Q: What chemical problem does this site on the WYL domain-containing protein pose?

A: Its strands and loops place oily side chains beside charged ones. Covering the first kind is generally favorable, but stripping water from the second is costly unless they find new partners. Every binding effect here is a prediction from computed structures, not a measurement.

Q: Here is the target: MLGLFKRSIESKQKIIIFYIDSDNKLTERYIRVIEIKENSILAYCFYRKQVRTFNMENILSAGKVRKKVVS

And the starting antibody Fv: VH: QVQLVQSGAEVKKPGASVKVSCKASGYDFDDYNIHWVRQAPGQGLEWMGRIHPRINFIKYAPRLQDRVTMTRDTSTSTVYMELSSLRSEDTAVYYCARQKLIPDGDDDEEMYWGQGTTVTVSS VL: DVVMTQSPLSLPVTLGQPASISCKSSQSLLDSYGDLYLNWFQQRPGQSPRRLIYKASNRDSGVPDRFSGSGSGTDFTLKISRVEAEDVGVYYCMQDKYGTDTFGQGTRLEIK

Structure prediction before any mutation:
């Protein structure tokens, strides 16, 4: 995950994370990472259209943005 | 077109188990939650739980967590709901439904529902 | 658990007249970003449920604009500006803010 976060910072690329919110609900977040901190990341959240802190322990997985598949 | 096709009706005795399938087509199976919702005759809707197929993240309704198991098979785009130790009160129509996690962009993320599976528990 | 309470439970309405359904949550459905995690579903006789409204006020695709949702915090309303025969069915509110989802008990809409 850290490698993807570092590349998001360097290239300003949008990535996807699967994040557990404070209500223990799985959410899918499209973000651009701004800064990696000790136990969190600071990132622009495209859905909320604002900068947010995401706790590392609540990030279940991260990946490149995928296009919607139409079969 | 998005479709959720469920397995056929089941008749079970108390104490048995039932496993209902929900086969998805017409979309990227891994990108959406599948919910299970049941409805006893003449009653309202009861949420049973949901599974996210990509990461196998599962949440069960607390009332059912000891008896319900949800699994998925990504190779067949199918979700399963298994309910054990059946009682007469488990007689219901069982629905699966697709829901996108928090959307990004302009896409309308319609909820699609399976046709329902009738499970009858009688001695 | 979050309890969702609907009123009325039975709603006879004259064709062409407005209808209003109330839903109250035992806990706030408002998040820190201003989103309201309240959904409305319609179930016509003999059919699977259908989502009408998400995030309290957003109509799903293909839902007629005579349906509207409003509310804040714990108090929510579904309105039908002019009831049509095809609107007969049971209406459910549902919260999805917390780790587990819960439905209201349903409101049966009938044409009298």
């Amino acid at each position: 995950m850290l490698g993807l976060f570092k590349r998001s910072i360097e290239s300003k690329q949008k990535i996807i994370i699967f994040y557990i919110d404070s209500d223990n609900k799985l959410t899918e977040r499209y973000i651009r990472v701004i800064e990696i901190k000790e136990n969190s990341i600071l990132a622009y959240c495209f859905y909320r259209k604002q900068v947010r802190t995401f706790n590392m322990e609540n990030i279940l997985s991260a990946g490149k943005v995928r296009k919607k598949v139409v079969s | 077109q998005v479709q959720l096709v469920q397995s056929g009706a089941e008749v079970k005795k108390p104490g048995a188990s039932v496993k209902v399938s929900c086969k998805a087509s017409g979309y990227d199976f891994d990108d959406y939650n599948i919910h299970w919702v049941r409805q006893a005759p003449g009653q309202g809707l009861e949420w049973m739980g949901r599974i996210h197929p990509r990461i196998n993240f599962i949440k069960y309704a607390p009332r059912l967590q000891d008896r319900v198991t949800m699994t998925r098979d990504t190779s067949t785009s199918t979700v399963y709901m298994e309910l054990s130790s059946l009682r007469s009160e488990d007689t219901a129509v069982y629905y699966c439904a697709r829901q996108k996690l928090i959307p990004d962009g302009d896409d309308d993320e319609e909820m699609y529902w399976g046709q329902g599976t009738t499970v009858t528990v009688s001695s | 658990d979050v309890v969702m309470t609907q009123s009325p439970l039975s709603l006879p309405v004259t064709l062409g007249q407005p209808a209003s359904i109330s839903c109250k949550s035992s806990q706030s459905l408002l998040d820190s970003y201003g989103d309201l995690y309240l959904n409305w579903f319609q179930q016509r006789p003999g059919q699977s449920p259908r989502r009408l409204i998400y995030k309290a006020s957003n109509r799903d695709s293909g839902v007629p604009d005579r349906f509207s949702g409003s509310g804040s915090g714990t108090d929510f309303t579904l309105k039908i500006s002019r009831v049509e025969a095809e609107d007969v069915g049971v209406y459910y509110c549902m919260q999805d803010k917390y780790g587990t989802d819960t439905f209201g008990q349903g409101t049966r809409l009938e044409i009298k």

Numbering runs sequentially along each chain, and residues with no chain label are the target's. The start has no reliable modelled pose, so its contacts are unknown. Does heavy-chain F57W/K100N/I102M push predicted affinity up or down?

A: Down. There is still no dependable pose, so contacts cannot explain the loss. The start remains the best design so far.

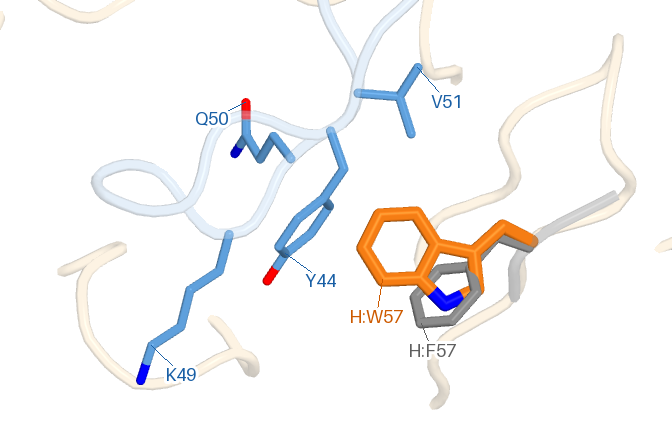
Heavy-chain F57W, with the old binder laid onto the new pose, the old side chain gray, the new orange, and target Y44, K49, Q50 and V51 blue. These views use one predicted model apiece and draw its polar contacts as dashes; the text goes by what most predictions agree on, which may be fewer bonds.

Q: If light-chain K55L/K97Y were made instead, again with no contacts to go on, would you expect a stronger or weaker binder?

A: Weaker. Its placement also stays uncertain, leaving the cause unclear, and both substitutions are dropped.

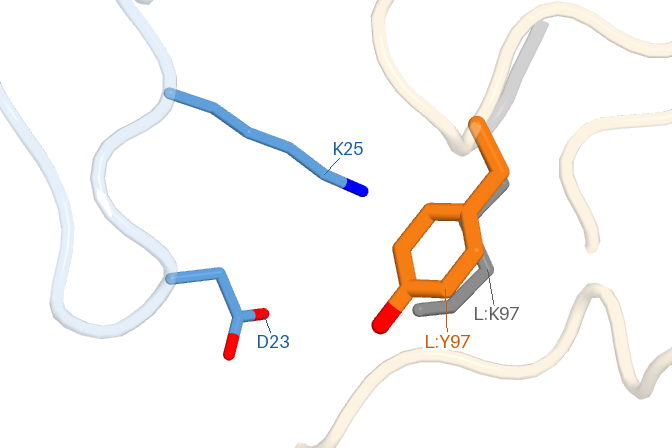
Light-chain K97Y near target D23 and K25, with the old binder laid onto the new pose.

Q: Would heavy-chain G105P with light-chain Y98F bind any differently from the start?

A: Yes, more strongly in the prediction, and both carry forward. A credible pose appears, with heavy-chain P105 against Y47 and light-chain F98 against D23. Proline may stiffen the third heavy-chain loop, though either substitution could be responsible.

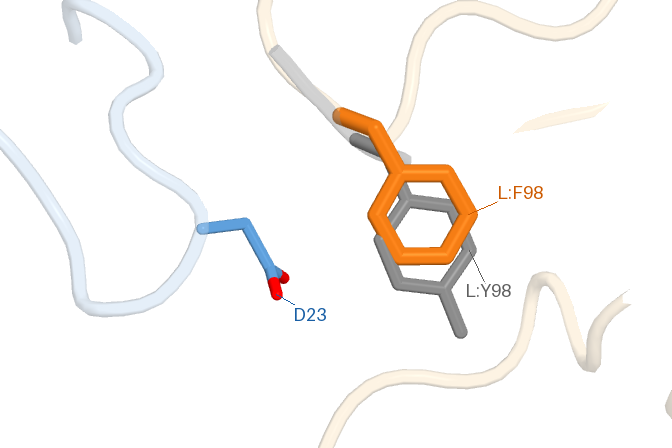
Light-chain Y98F beside target D23.

Q: Heavy-chain R54 now lies against F18 and the like-charged R66, while light-chain K97 forms a salt bridge with D23. I'd welcome your opinion on whether heavy-chain R54Y with light-chain K97N moves predicted affinity up or down.

A: Far down, and the pose becomes uncertain. Losing the salt bridge may outweigh any relief from repulsion between the arginines.

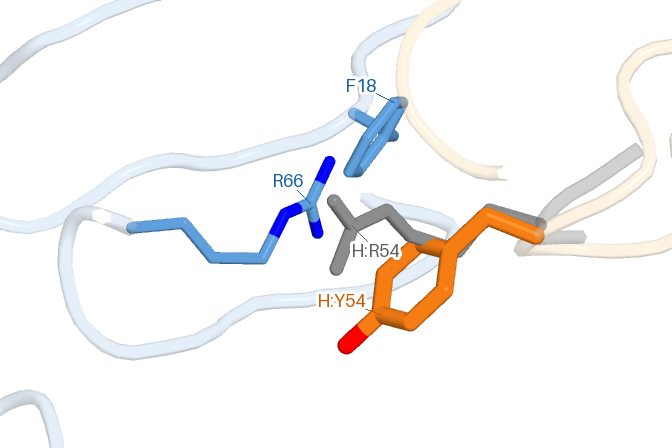
Heavy-chain R54Y with target F18 and R66.

Q: Heavy-chain D107 only grazes Y30, and light-chain K55 grazes Y47. With heavy-chain R54E/D107F and light-chain K55I, would you call the modelled binder stronger or weaker?

A: Much weaker, with no settled pose. Glutamate near R66 looks attractive on paper, but the arginine's packing against F18 may matter more, or the other substitutions may do the harm.

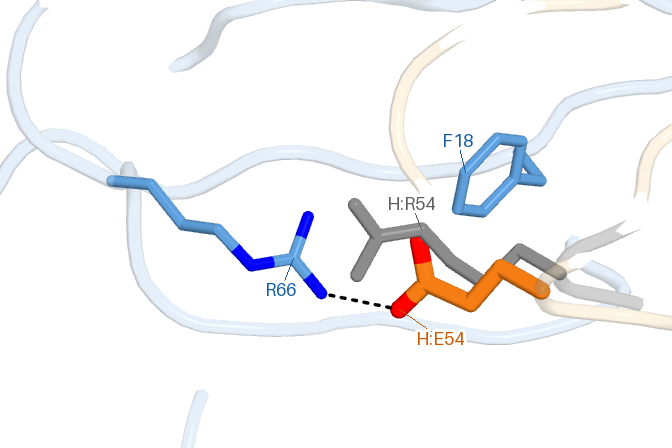
Heavy-chain R54E with target F18 and R66.

Q: Heavy-chain D28 has no steady contact, whereas light-chain D35 hydrogen-bonds to Y47 and pairs with R48. Would heavy-chain D28A with light-chain D35K change predicted binding?

A: Yes, it weakens greatly, and no reliable pose remains. A likely reason is that lysine turns an attraction to R48 into a repulsion.

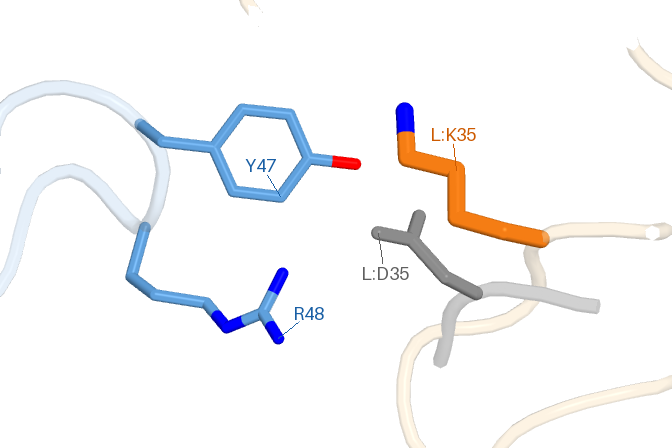
Light-chain D35K with target Y47 and R48.

Q: Heavy-chain L101 rests on L26 and E28, and light-chain K97 still pairs with D23. Does heavy-chain L101F with light-chain K97P send expected affinity up or down?

A: Sharply down, with the placement in doubt. The ring may crowd the target's strand, while proline removes a charge and restricts the backbone. The best design so far is still the one from round three.

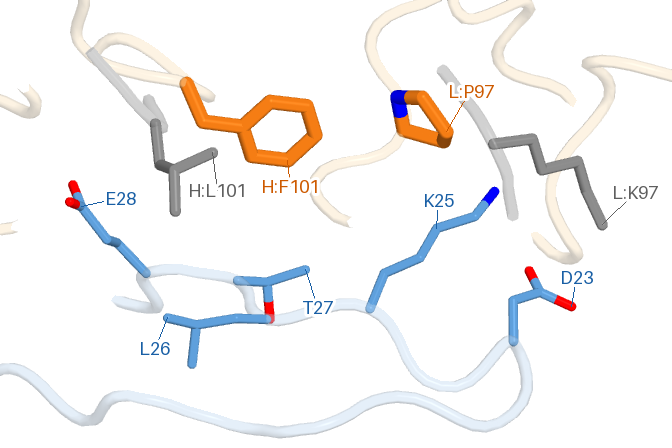
Heavy-chain L101F and light-chain K97P with target D23, K25, L26, T27 and E28.

Q: Heavy-chain I102 brushes E28, R29 and Y47. Suppose heavy-chain I102Y/P105G and light-chain F98Y are made, also undoing the substitutions beside Y47 and D23. Stronger or weaker?

A: Weaker, by prediction. Heavy-chain Y102 settles against T27, R29 and Y47, heavy-chain D104 gains a salt bridge to K14, and light-chain Y98 still meets D23. But heavy-chain G105 loses touch with the target, and the added contacts may not repay a more flexible loop.

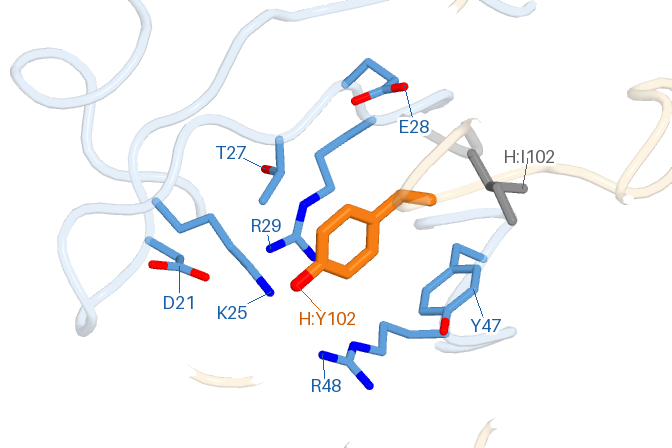
Heavy-chain I102Y among target residues including T27, E28, R29 and Y47.

Q: Heavy-chain F57 covers I20, L26 and L60, and heavy-chain I102 retains its glancing contacts. Would heavy-chain F57Y/I102P bind any differently from the best design so far?

A: Yes, it is predicted to bind more strongly, and both are kept. Each position touches the same residues as before, so contacts don't explain the gain. Another proline might help hold the loop in its binding shape.

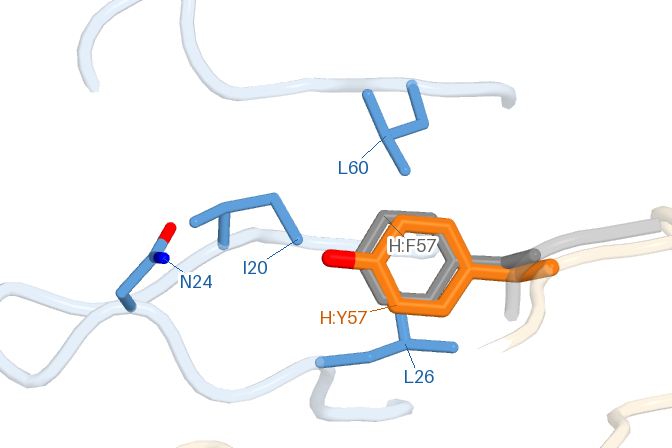
Heavy-chain F57Y with target I20, N24, L26 and L60.

Q: Light-chain F98 leans on D23, and light-chain G99 skims D23, N24 and K25. Does light-chain F98I/G99S take computed affinity up or down?

A: Far down. The isoleucine loses D23 and only just reaches K25, while the serine keeps the glycine's faint contacts. The loop may need a flat ring, glycine's backbone freedom, or both.

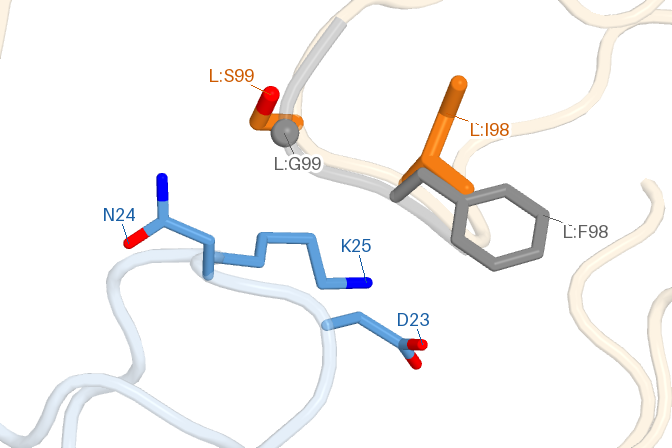
Light-chain F98I/G99S with target D23, N24 and K25.

Q: Light-chain Y33 lies against R48 and Q50 and hydrogen-bonds to R52. If light-chain Y33D/F98Y and heavy-chain Y57L were made, also changing the rings at D23 and over I20, L26 and L60, would you expect a stronger or weaker binder?

A: Much weaker, without a trustworthy pose, so none is kept. Leucine may cover the hydrophobic patch less well than a ring, but this round cannot separate the three effects.

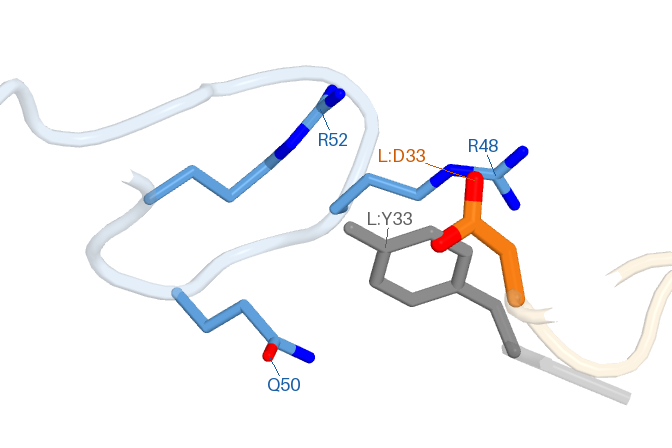
Light-chain Y33D near target R48, Q50 and R52, with the variant laid onto the earlier design's pose.

Q: Heavy-chain H52 touches F18 and L26 and hydrogen-bonds to E28, and heavy-chain D104 rests on Y30. Would heavy-chain H52F/D104S, together with light-chain Y33D, alter binding?

A: Yes, predicted binding strengthens, and all three carry forward. Light-chain D33 forms salt bridges with R48 and R52. Heavy-chain F52 keeps F18 and L26 but gives up the hydrogen bond, and heavy-chain S104 makes a backbone hydrogen bond with Y47. Nearby packing shifts too: heavy-chain I55 trades F18 for L60, and heavy-chain L101 reaches F18.

Better charge matching and a more nonpolar cover plausibly both help. Light-chain Y33D appears in a loss and a gain, so a group's outcome is no verdict on one member.

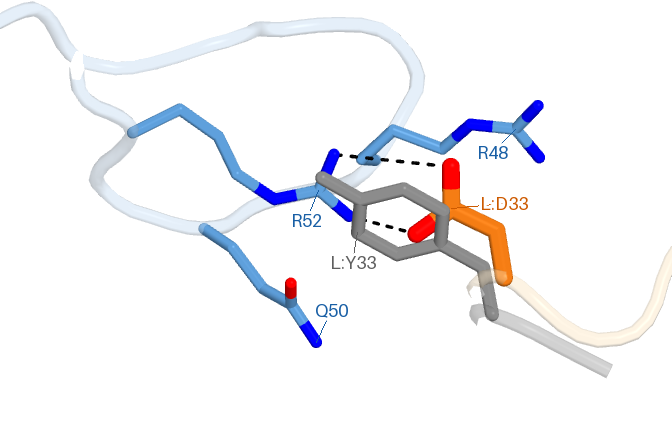
Light-chain Y33D with target R48, Q50 and R52.

Q: Heavy-chain K59 scarcely reaches N24, while heavy-chain P103 nestles among T27, R29, Y47 and R48. In your view, does heavy-chain K59S/P103R push predicted affinity up or down?

A: Down. The serine has no steady contact, and the arginine keeps much of the packing but brings positive charge near R29, R48 and R52. Repulsion probably contributes, as may the loss of light-chain packing against K25 and D23.

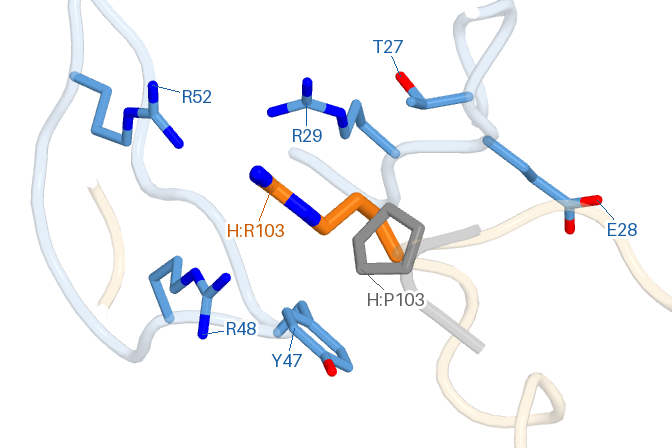
Heavy-chain P103R among target residues including R29, Y47, R48 and R52.

Q: Heavy-chain L101 sits against F18, L26 and E28, and light-chain G99 now shares a backbone hydrogen bond with D23. Would heavy-chain L101Y with light-chain G99N make a stronger or weaker binder?

A: A far weaker one in the model, with no clear pose. Both positions have now been enlarged in two losing rounds each, which suggests limited room, although neither changes alone.

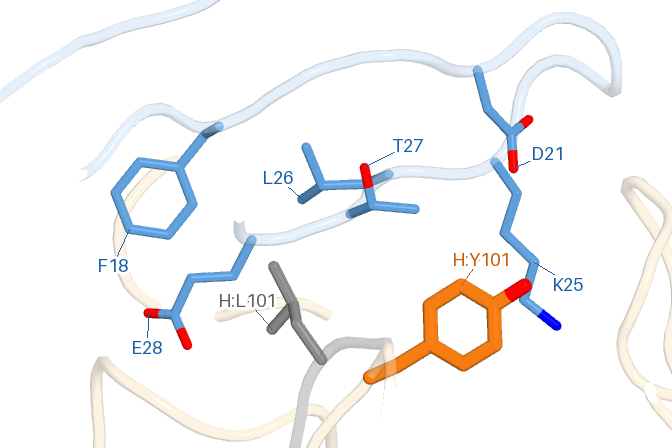
Heavy-chain L101Y among target residues including F18, L26 and E28.

Q: Heavy-chain R54 still touches F18 near R66. Heavy-chain P102 meets K25 and hydrogen-bonds to E28, backbone to backbone. Would heavy-chain R54Q/P102N bind any differently?

A: Yes, far more weakly by prediction. The glutamine keeps F18, but the asparagine hardly reaches E28. Heavy-chain K100 loses its salt bridge to E28, and heavy-chain P103 loses T27 and R29. This suggests that the replaced proline helps seat the loop, though removing the arginine may also cost something.

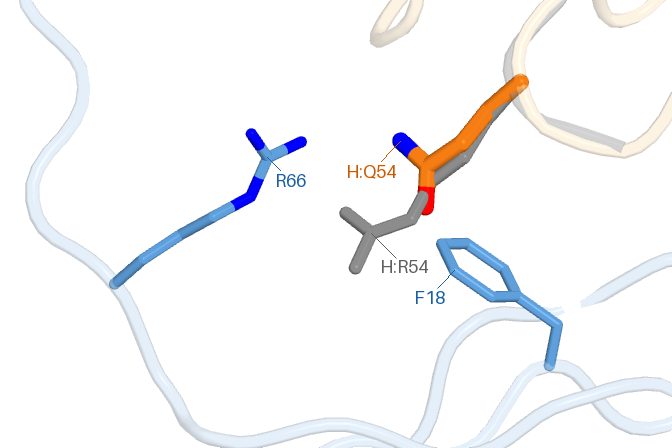
Heavy-chain R54Q with target F18 and R66.

Q: Which design comes out best overall?

A: The one from round twelve, carrying heavy-chain H52F/F57Y/I102P/D104S/G105P and light-chain Y33D/Y98F. It has a confidently modelled interface and is predicted to bind far better than the start.

Its sequence is: VH: QVQLVQSGAEVKKPGASVKVSCKASGYDFDDYNIHWVRQAPGQGLEWMGRIFPRINYIKYAPRLQDRVTMTRDTSTSTVYMELSSLRSEDTAVYYCARQKLPPSPDDDEEMYWGQGTTVTVSS VL: DVVMTQSPLSLPVTLGQPASISCKSSQSLLDSDGDLYLNWFQQRPGQSPRRLIYKASNRDSGVPDRFSGSGSGTDFTLKISRVEAEDVGVYYCMQDKFGTDTFGQGTRLEIK

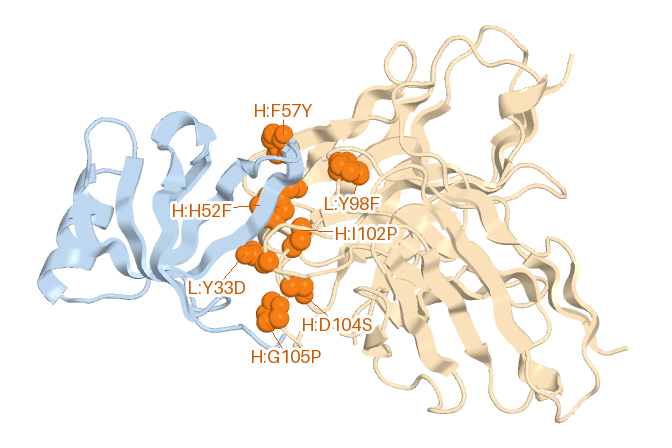
The whole final complex, with the target pale blue, the binder pale orange and side chains that differ from the start as orange spheres.

Q: So what does this target want from a binder?

A: The predictions favor a hydrophobic cover over F18, I20, L26 and L60, made of rings at heavy-chain 52 and 57 with aliphatic heavy-chain I55 and L101. Beside it, they favor prolines at heavy-chain 102, 103 and 105, in a loop that makes backbone hydrogen bonds with E28 and Y47.

Around that core, they favor opposite charges: light-chain D31, D33 and D35 at the R48 and R52 patch, heavy-chain D28 and D31 at R66, and heavy-chain K100 at E28. Light-chain K97, F98 and G99 hold D23 through packing and a backbone hydrogen bond.

They disfavor new positive charge near R48, aromatic rings at heavy-chain 101, and replacing heavy-chain R54 or light-chain K97 or G99. Since every round combines substitutions, these preferences are inferences from shared outcomes.